User: How does this starting nanobody sit on its target, an LTXXQ motif family protein from Flavobacteriaceae?

Nanobody: QLQLVESGGGLVQAGGSMRLSCAASGTSSPYYIGWHRQAPGKQRELVAKINSAGTYYDDSVKGRFTISRDNTKNTVYLQMNSLKVEDTAVYYCAALTLGPDEKDYWGQGTQVTVSS

Target: MKKIFFSTLFLFAISNVTFAQEKKEADAKTLAKAELNELVAEITLDNSLENGLYMLLVYKHDALAKATSDNERNAVYETMKSKLDGSLTPEQLKKLKSNKKLYENLIK

Co-folded model of the target and the binder:
């Protein structure tokens, strides 16, 4: 009786958490792809960099969806700025920053 | 993991030349390896970086600095010519990885001081 009750309650709770996590991951990939499409419309990226920046954008949206404090969100923004700025050549970065709204949206 | 060890810094007169070296060891495959610098009271800024596609320079050093790589020694060099007082800074070797879970790797820095 106790084992069956705990197992049923656990399975129900695990199922709800798993379903919500799967939806957040799907939303993150959709948002990241849209942002990547905007980025590649502005600057030319090689395949390795394009794939890396997609993964970075997925990380951003997933981490922001899970964040519960301003400190956690600011840490994500710092990671995004550091990785995005570092991944681009000076010429690519100059061109991206001339579109300030796109640049800010990629970081935040 | 990647470790970066800089060498070659020091004192030089304006107009002079200096070569920095960055020996890399470890198992990571960074997307870039290169040099950043931080002058007193300023933010750290890119100087030059290199990958399989090419070499890239900040506008302030183009024509004066040259980055190169010796794959047999896993070493990246920064040749600095026509040095100016404003080139005075701590120079850091850096390796950028693309993954969000992989940190960027930094050396401890080497001081370059250009005297007038």
């Amino acid at each position: 009786m106790k084992k069956i009750f705990f197992s049923t309650l656990f399975l129900f709770a695990i199922s709800n958490v798993t379903f919500a996590q799967e939806k957040k991951e799907a939303d993150a990939k959709t948002l990241a792809k849209a942002e990547l499409n905007e980025l590649v419309a502005e600057i030319t990226l090689d395949n390795s960099l394009e794939n890396g920046l997609y993964m970075l954008l997925v990380y951003k949206h997933d981490a922001l969806a899970k964040a519960t404090s301003d400190n956690e969100r600011n840490a994500v923004y710092e990671t995004m700025k550091s990785k995005l700025d570092g991944s681009l050549t000076p010429e690519q970065l100059k061109k991206l920053k001339s579109n300030k709204k796109l640049y800010e949206n990629l970081i935040k | 993991q990647l470790q970066l060890v800089e060498s070659g810094g020091g004192l030089v007169q304006a107009g002079g030349s200096m070569r920095l070296s960055c020996a890399a060891s470890g198992t990571s495959s960074p997307y870039y390896i290169g040099w950043h610098r931080q002058a007193p009271g300023k933010q750290r800024e890119l100087v030059a970086k290199i990958n399989s596609a090419g070499t890239y320079y900040d506008d302030s050093v183009k024509g004066r600095f040259t980055i190169s790589r010796d794959n047999t020694k896993n070493t990246v060099y920064l040749q600095m010519n026509s040095l100016k007082v404003e080139d005075t800074a701590v120079y850091y070797c850096a390796a950028l990885t693309l993954g969000p879970d992989e940190k960027d790797y930094w050396g401890q820095g080497t001081q370059v001081t250009v005297s007038s």

Model: The structures are models, so read every effect on binding as a prediction. Numbering is sequential along each chain, with no antibody scheme.

The nanobody covers a mostly helical surface. CDR1 meets target D46, L49, G86 and S87, while CDR2 reaches target G86, L88 and T89. CDR3 lies against target L49, G52, L56 and Y59 and surrounds target K83 with hydrogen bonds and a salt bridge.

User: In CDR1, Y31 hydrogen-bonds to target D46 and rests against target L49. What does Y31W do?

Model: It brings a large predicted loss, with no reliable placement on the target. Tryptophan is bulkier and lacks the hydroxyl, and either difference could matter.

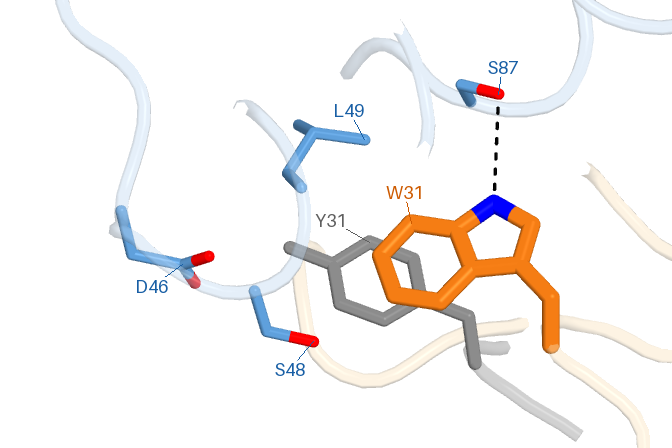
Y31W beside target D46, L49 and S87, with the old side chain gray, the new one orange and target residues blue. Each close-up shows one of several predicted models, with close polar atoms joined by dashes; the description keeps to bonds found in a majority of the models.

User: K49 in CDR2 hydrogen-bonds to the backbone of target G86 and L88. What about K49H?

Model: This mutant scores far below the parent sequence, and its pose is uncertain. Histidine is probably too short to reach both backbone carbonyls.

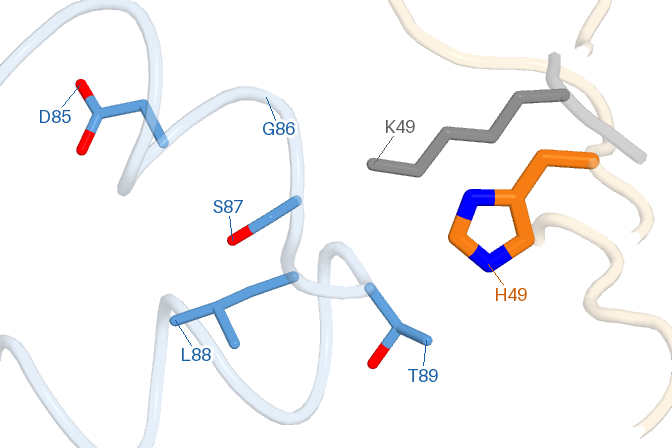
K49H near target G86, S87 and L88.

User: And K49V, replacing the same hydrogen-bonding lysine?

Model: The predicted loss is again large, with no dependable pose. Valine's side chain cannot donate hydrogen bonds, which suggests that lysine's amine matters.

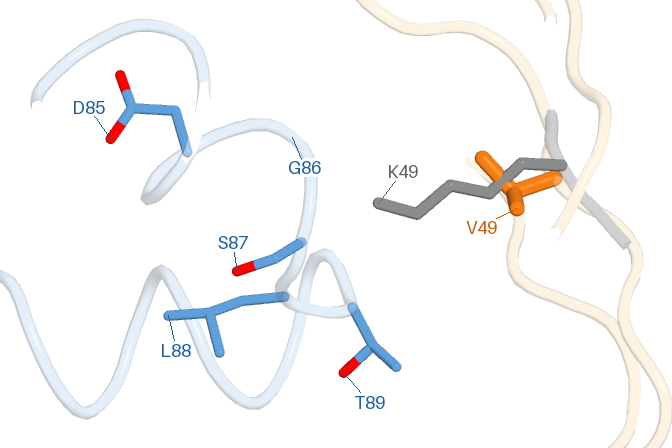
K49V overlaid on the parent's pose, near target G86 and L88.

User: P100 in CDR3 lies against target L56 and Y59. How does P100L fare?

Model: It scores below the parent sequence. Leucine keeps target Y59 but trades L56 for M55, and binder G99 loses its backbone hydrogen bond to target K83. The loop may shift to accommodate it.

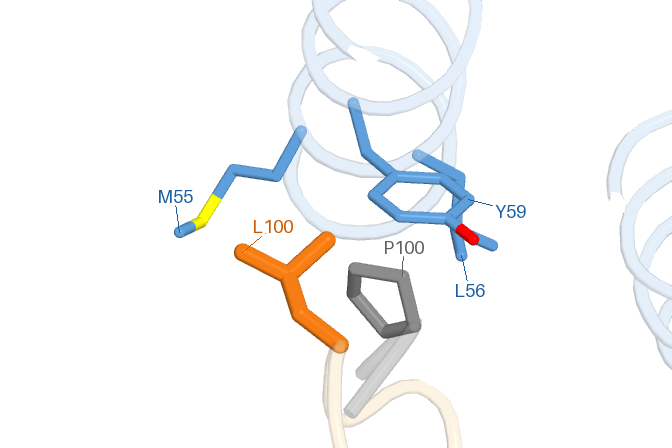
P100L with target M55, L56 and Y59.

User: What if Y31F removes the binder hydroxyl that bonds to target D46?

Model: The mutant scores far below the parent sequence and cannot be placed confidently. Since the ring remains, that hydrogen bond looks important.

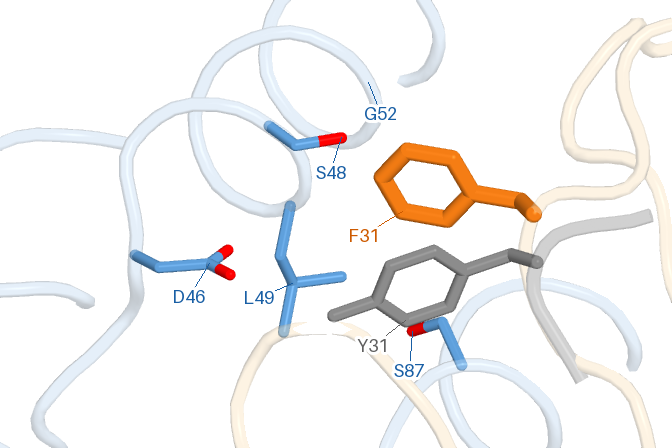
Y31F among target D46, L49 and S87.

User: G99 in CDR3 bonds to target K83 through its backbone. What follows from G99D?

Model: A predicted gain, so this becomes the parent sequence. The backbone bond persists, while binder Y32 loses its hydrogen bond to target S87. The contacts don't explain the gain, though aspartate may restrain a flexible loop.

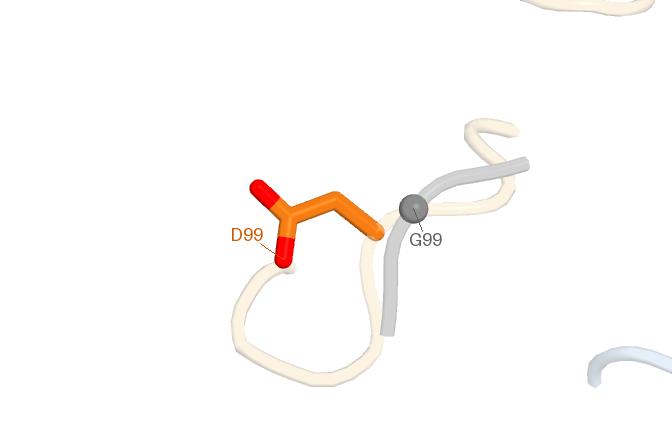
G99D in close-up, with no target residue near enough to draw.

User: Y32 in CDR1 now just leans on target S87. Does Y32S matter?

Model: It scores about level with the parent sequence, which stays. Serine makes no lasting target contact, and binder T97 loses a hydrogen bond to target K83. The tyrosine apparently contributes little here.

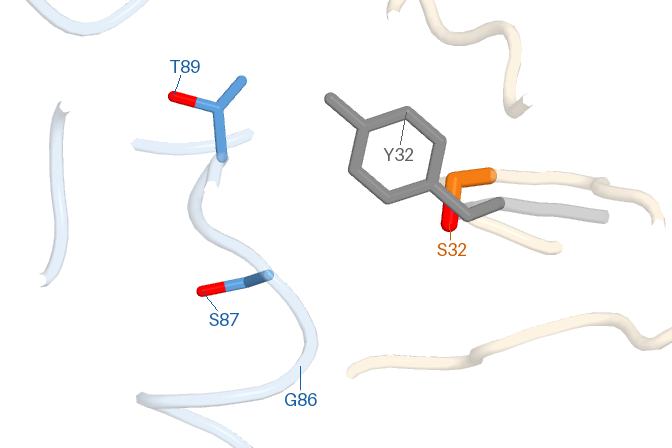
Y32S beside target G86, S87 and T89.

User: Back at binder P100, against target L56 and Y59, what does P100Y do?

Model: It scores above the parent sequence and is carried forward. Tyrosine contacts target Y59, giving up L56, and binder D104 loses its salt bridge to target K83. Packing between two aromatic rings may supply what leucine could not.

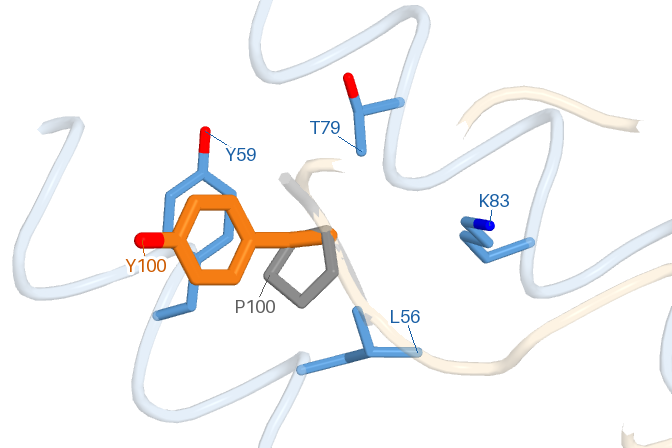
P100Y with target L56, Y59, T79 and K83.

User: Binder D99 has a backbone bond to target K83. What if D99E lengthens the side chain?

Model: A large predicted loss follows. That bond remains, and binder Y32 and D104 recover their bonds to target S87 and K83. However, binder Y31 loses packing against target D46 and S87, as does binder Y56 against target P90. The nanobody may sit differently overall.

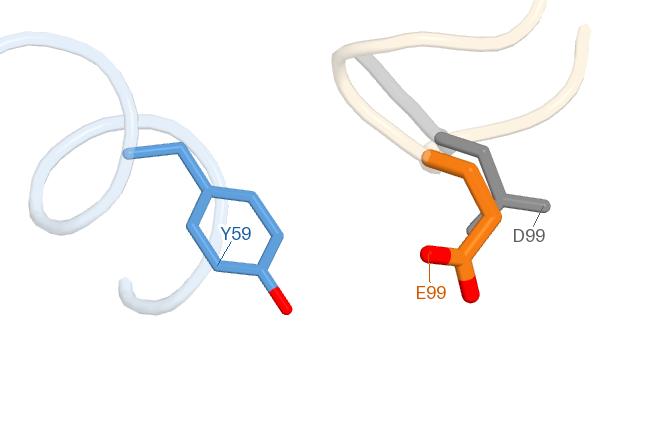
D99E near target Y59.

User: D104 in CDR3 now only grazes target S82. How about D104W?

Model: It scores far below the parent sequence, without a trustworthy pose. Either added bulk or lost charge could be responsible.

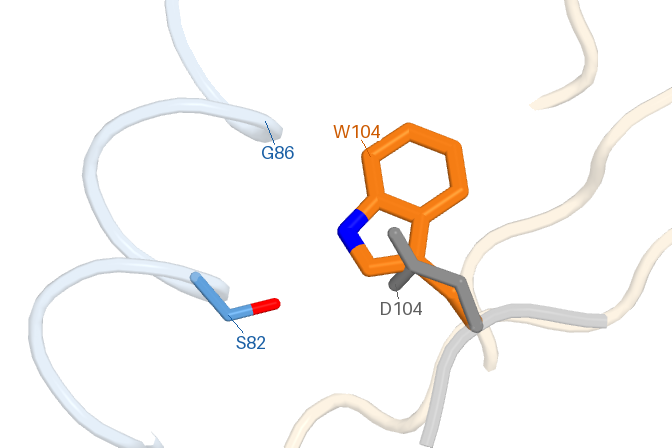
D104W overlaid on the parent's pose, near target S82 and G86.

User: And D99T, at the binder position whose backbone holds target K83?

Model: That edit gives a large predicted loss. The backbone bond survives and binder D104 regains its salt bridge, but binder A53 leaves target D46. Threonine's branching near the backbone may distort the loop.

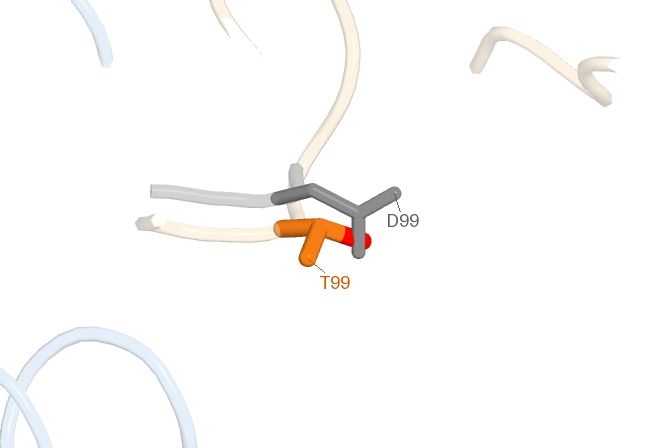
D99T, with no target residue within drawing range.

User: Binder Y31 currently bonds to target D46 and touches target D46, L49 and S87. What does Y31L give?

Model: It scores far below the parent sequence, and no convincing pose emerges. A hydrophobic side chain alone seems insufficient here.

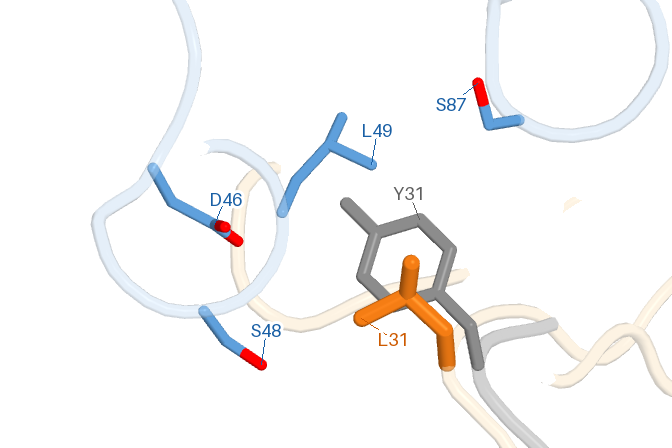
Y31L beside target D46, L49 and S87.

User: What happens when D104A shrinks the binder residue brushing target S82?

Model: The predicted loss is large and the placement uncertain. Bulk alone therefore seems unlikely to explain the tryptophan result.

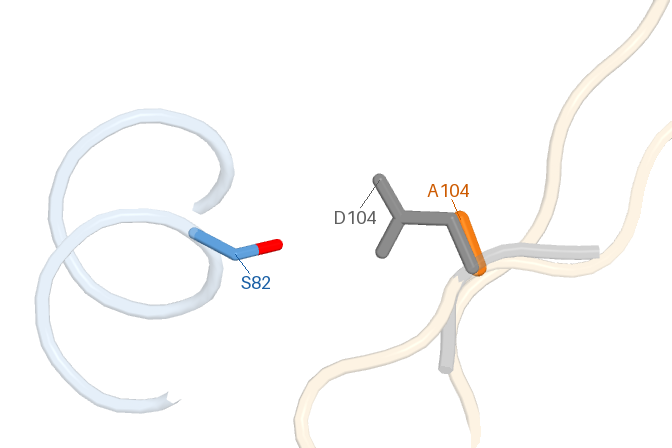
D104A superimposed on the parent's pose, by target S82.

User: And D104G, removing that lightly touching side chain altogether?

Model: This mutant also scores far below the parent sequence, with no settled pose. The slight contact doesn't explain such sensitivity. Aspartate may support CDR3's shape or complement the charge of target K83.

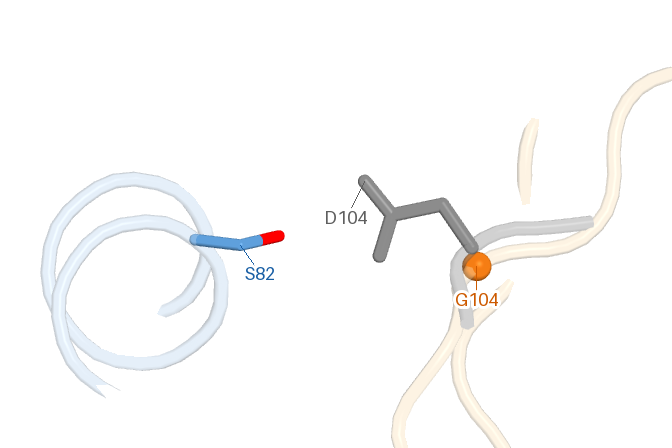
D104G laid over the parent's pose, by target S82.

User: Y56 in CDR2 rests on target T89 and P90. How does Y56R compare?

Model: It is a large predicted loss. Arginine finds no stable contact, and binder K49 loses its bond to the target L88 backbone. The flat ring probably suits the proline surface and helps position CDR2.

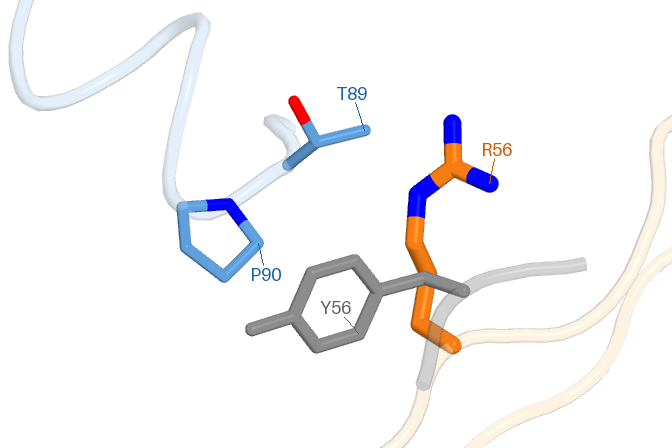
Y56R with target T89 and P90.

User: What about D99Q, given binder D99's backbone bond to target K83?

Model: The prediction is essentially unchanged, so aspartate stays. Glutamine keeps the same bond, suggesting that negative charge is unnecessary. The contacts don't make clear why it is tolerated when similarly sized glutamate is not.

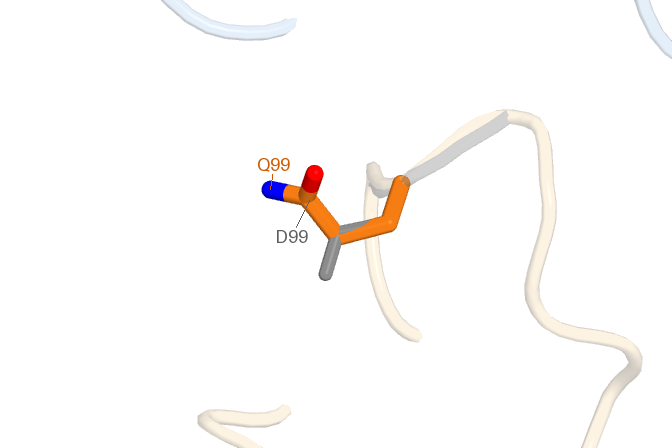
D99Q, with no target residue close enough to show.

User: Binder Y32 sits against target S87. What does Y32W do?

Model: It yields a predicted gain and joins the parent sequence. Tryptophan both presses against target S87 and hydrogen-bonds to its backbone, probably through the ring NH. That seems to outweigh the costs: binder Y31 leaves target S87, binder T97 loses a hydrogen bond to target K83, and binder D59 approaches the like-charged target E91.

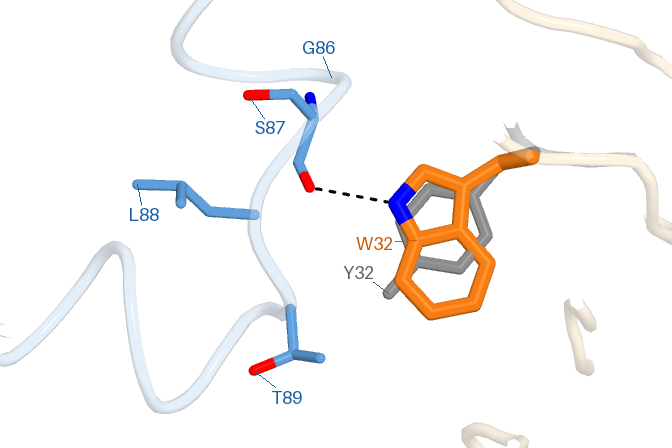
Y32W beside target G86, S87, L88 and T89.

User: Binder Y31 still bonds to target D46 and touches target D46 and L49. How does Y31N fare?

Model: It scores far below the parent sequence. Asparagine bonds to target S48 instead, binder N51 bonds to target D46, and binder T97 and D104 regain their bonds to target K83. These polar contacts apparently cannot replace tyrosine's combined reach, ring and hydroxyl.

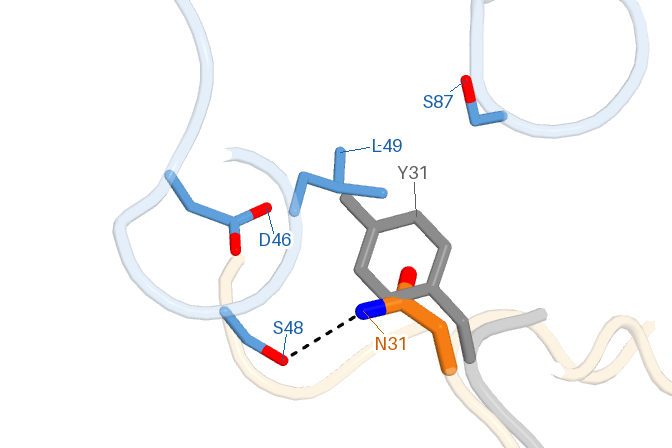
Y31N among target D46, S48, L49 and S87.

User: Which design comes out best overall?

Model: The one carrying G99D, P100Y and Y32W, which scores far above the start and has a confidently predicted interface.

Its sequence: QLQLVESGGGLVQAGGSMRLSCAASGTSSPYWIGWHRQAPGKQRELVAKINSAGTYYDDSVKGRFTISRDNTKNTVYLQMNSLKVEDTAVYYCAALTLDYDEKDYWGQGTQVTVSS

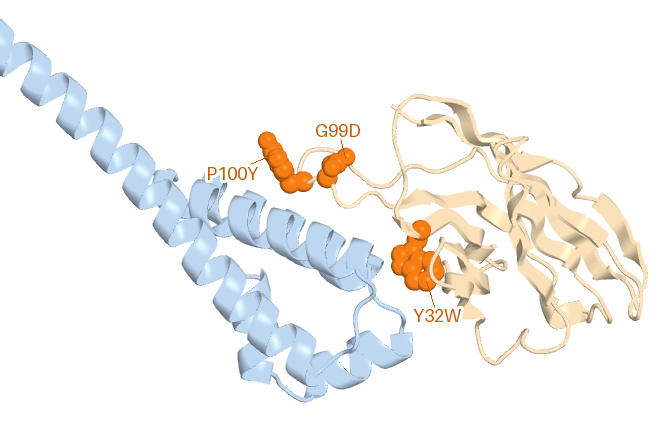
The final complex, with the target pale blue, the binder pale orange and the side chains from Y32W, G99D and P100Y as orange spheres.

User: What does this target want from a binder?

Model: The predictions favor tyrosine at binder position 31 for target D46 and L49, and lysine at 49 for the target backbone at G86 and L88. They also favor aromatic packing: binder W32 on target S87, with an added backbone bond, binder Y56 on target T89 and P90, and binder Y100 on target Y59.

In the favored CDR3, the backbones of T97, D99 and E102 hold target K83, while binder L96 and L98, both untested, provide packing. Binder position 99 does best with aspartate or glutamine, and 104 with aspartate despite its slight contact.

The predictions argue against replacing binder Y31, K49, Y56 or D104, and against glutamate or threonine at 99 and leucine at 100. Extra hydrogen bonds or salt bridges do not by themselves bring a predicted gain, especially when packing is lost elsewhere.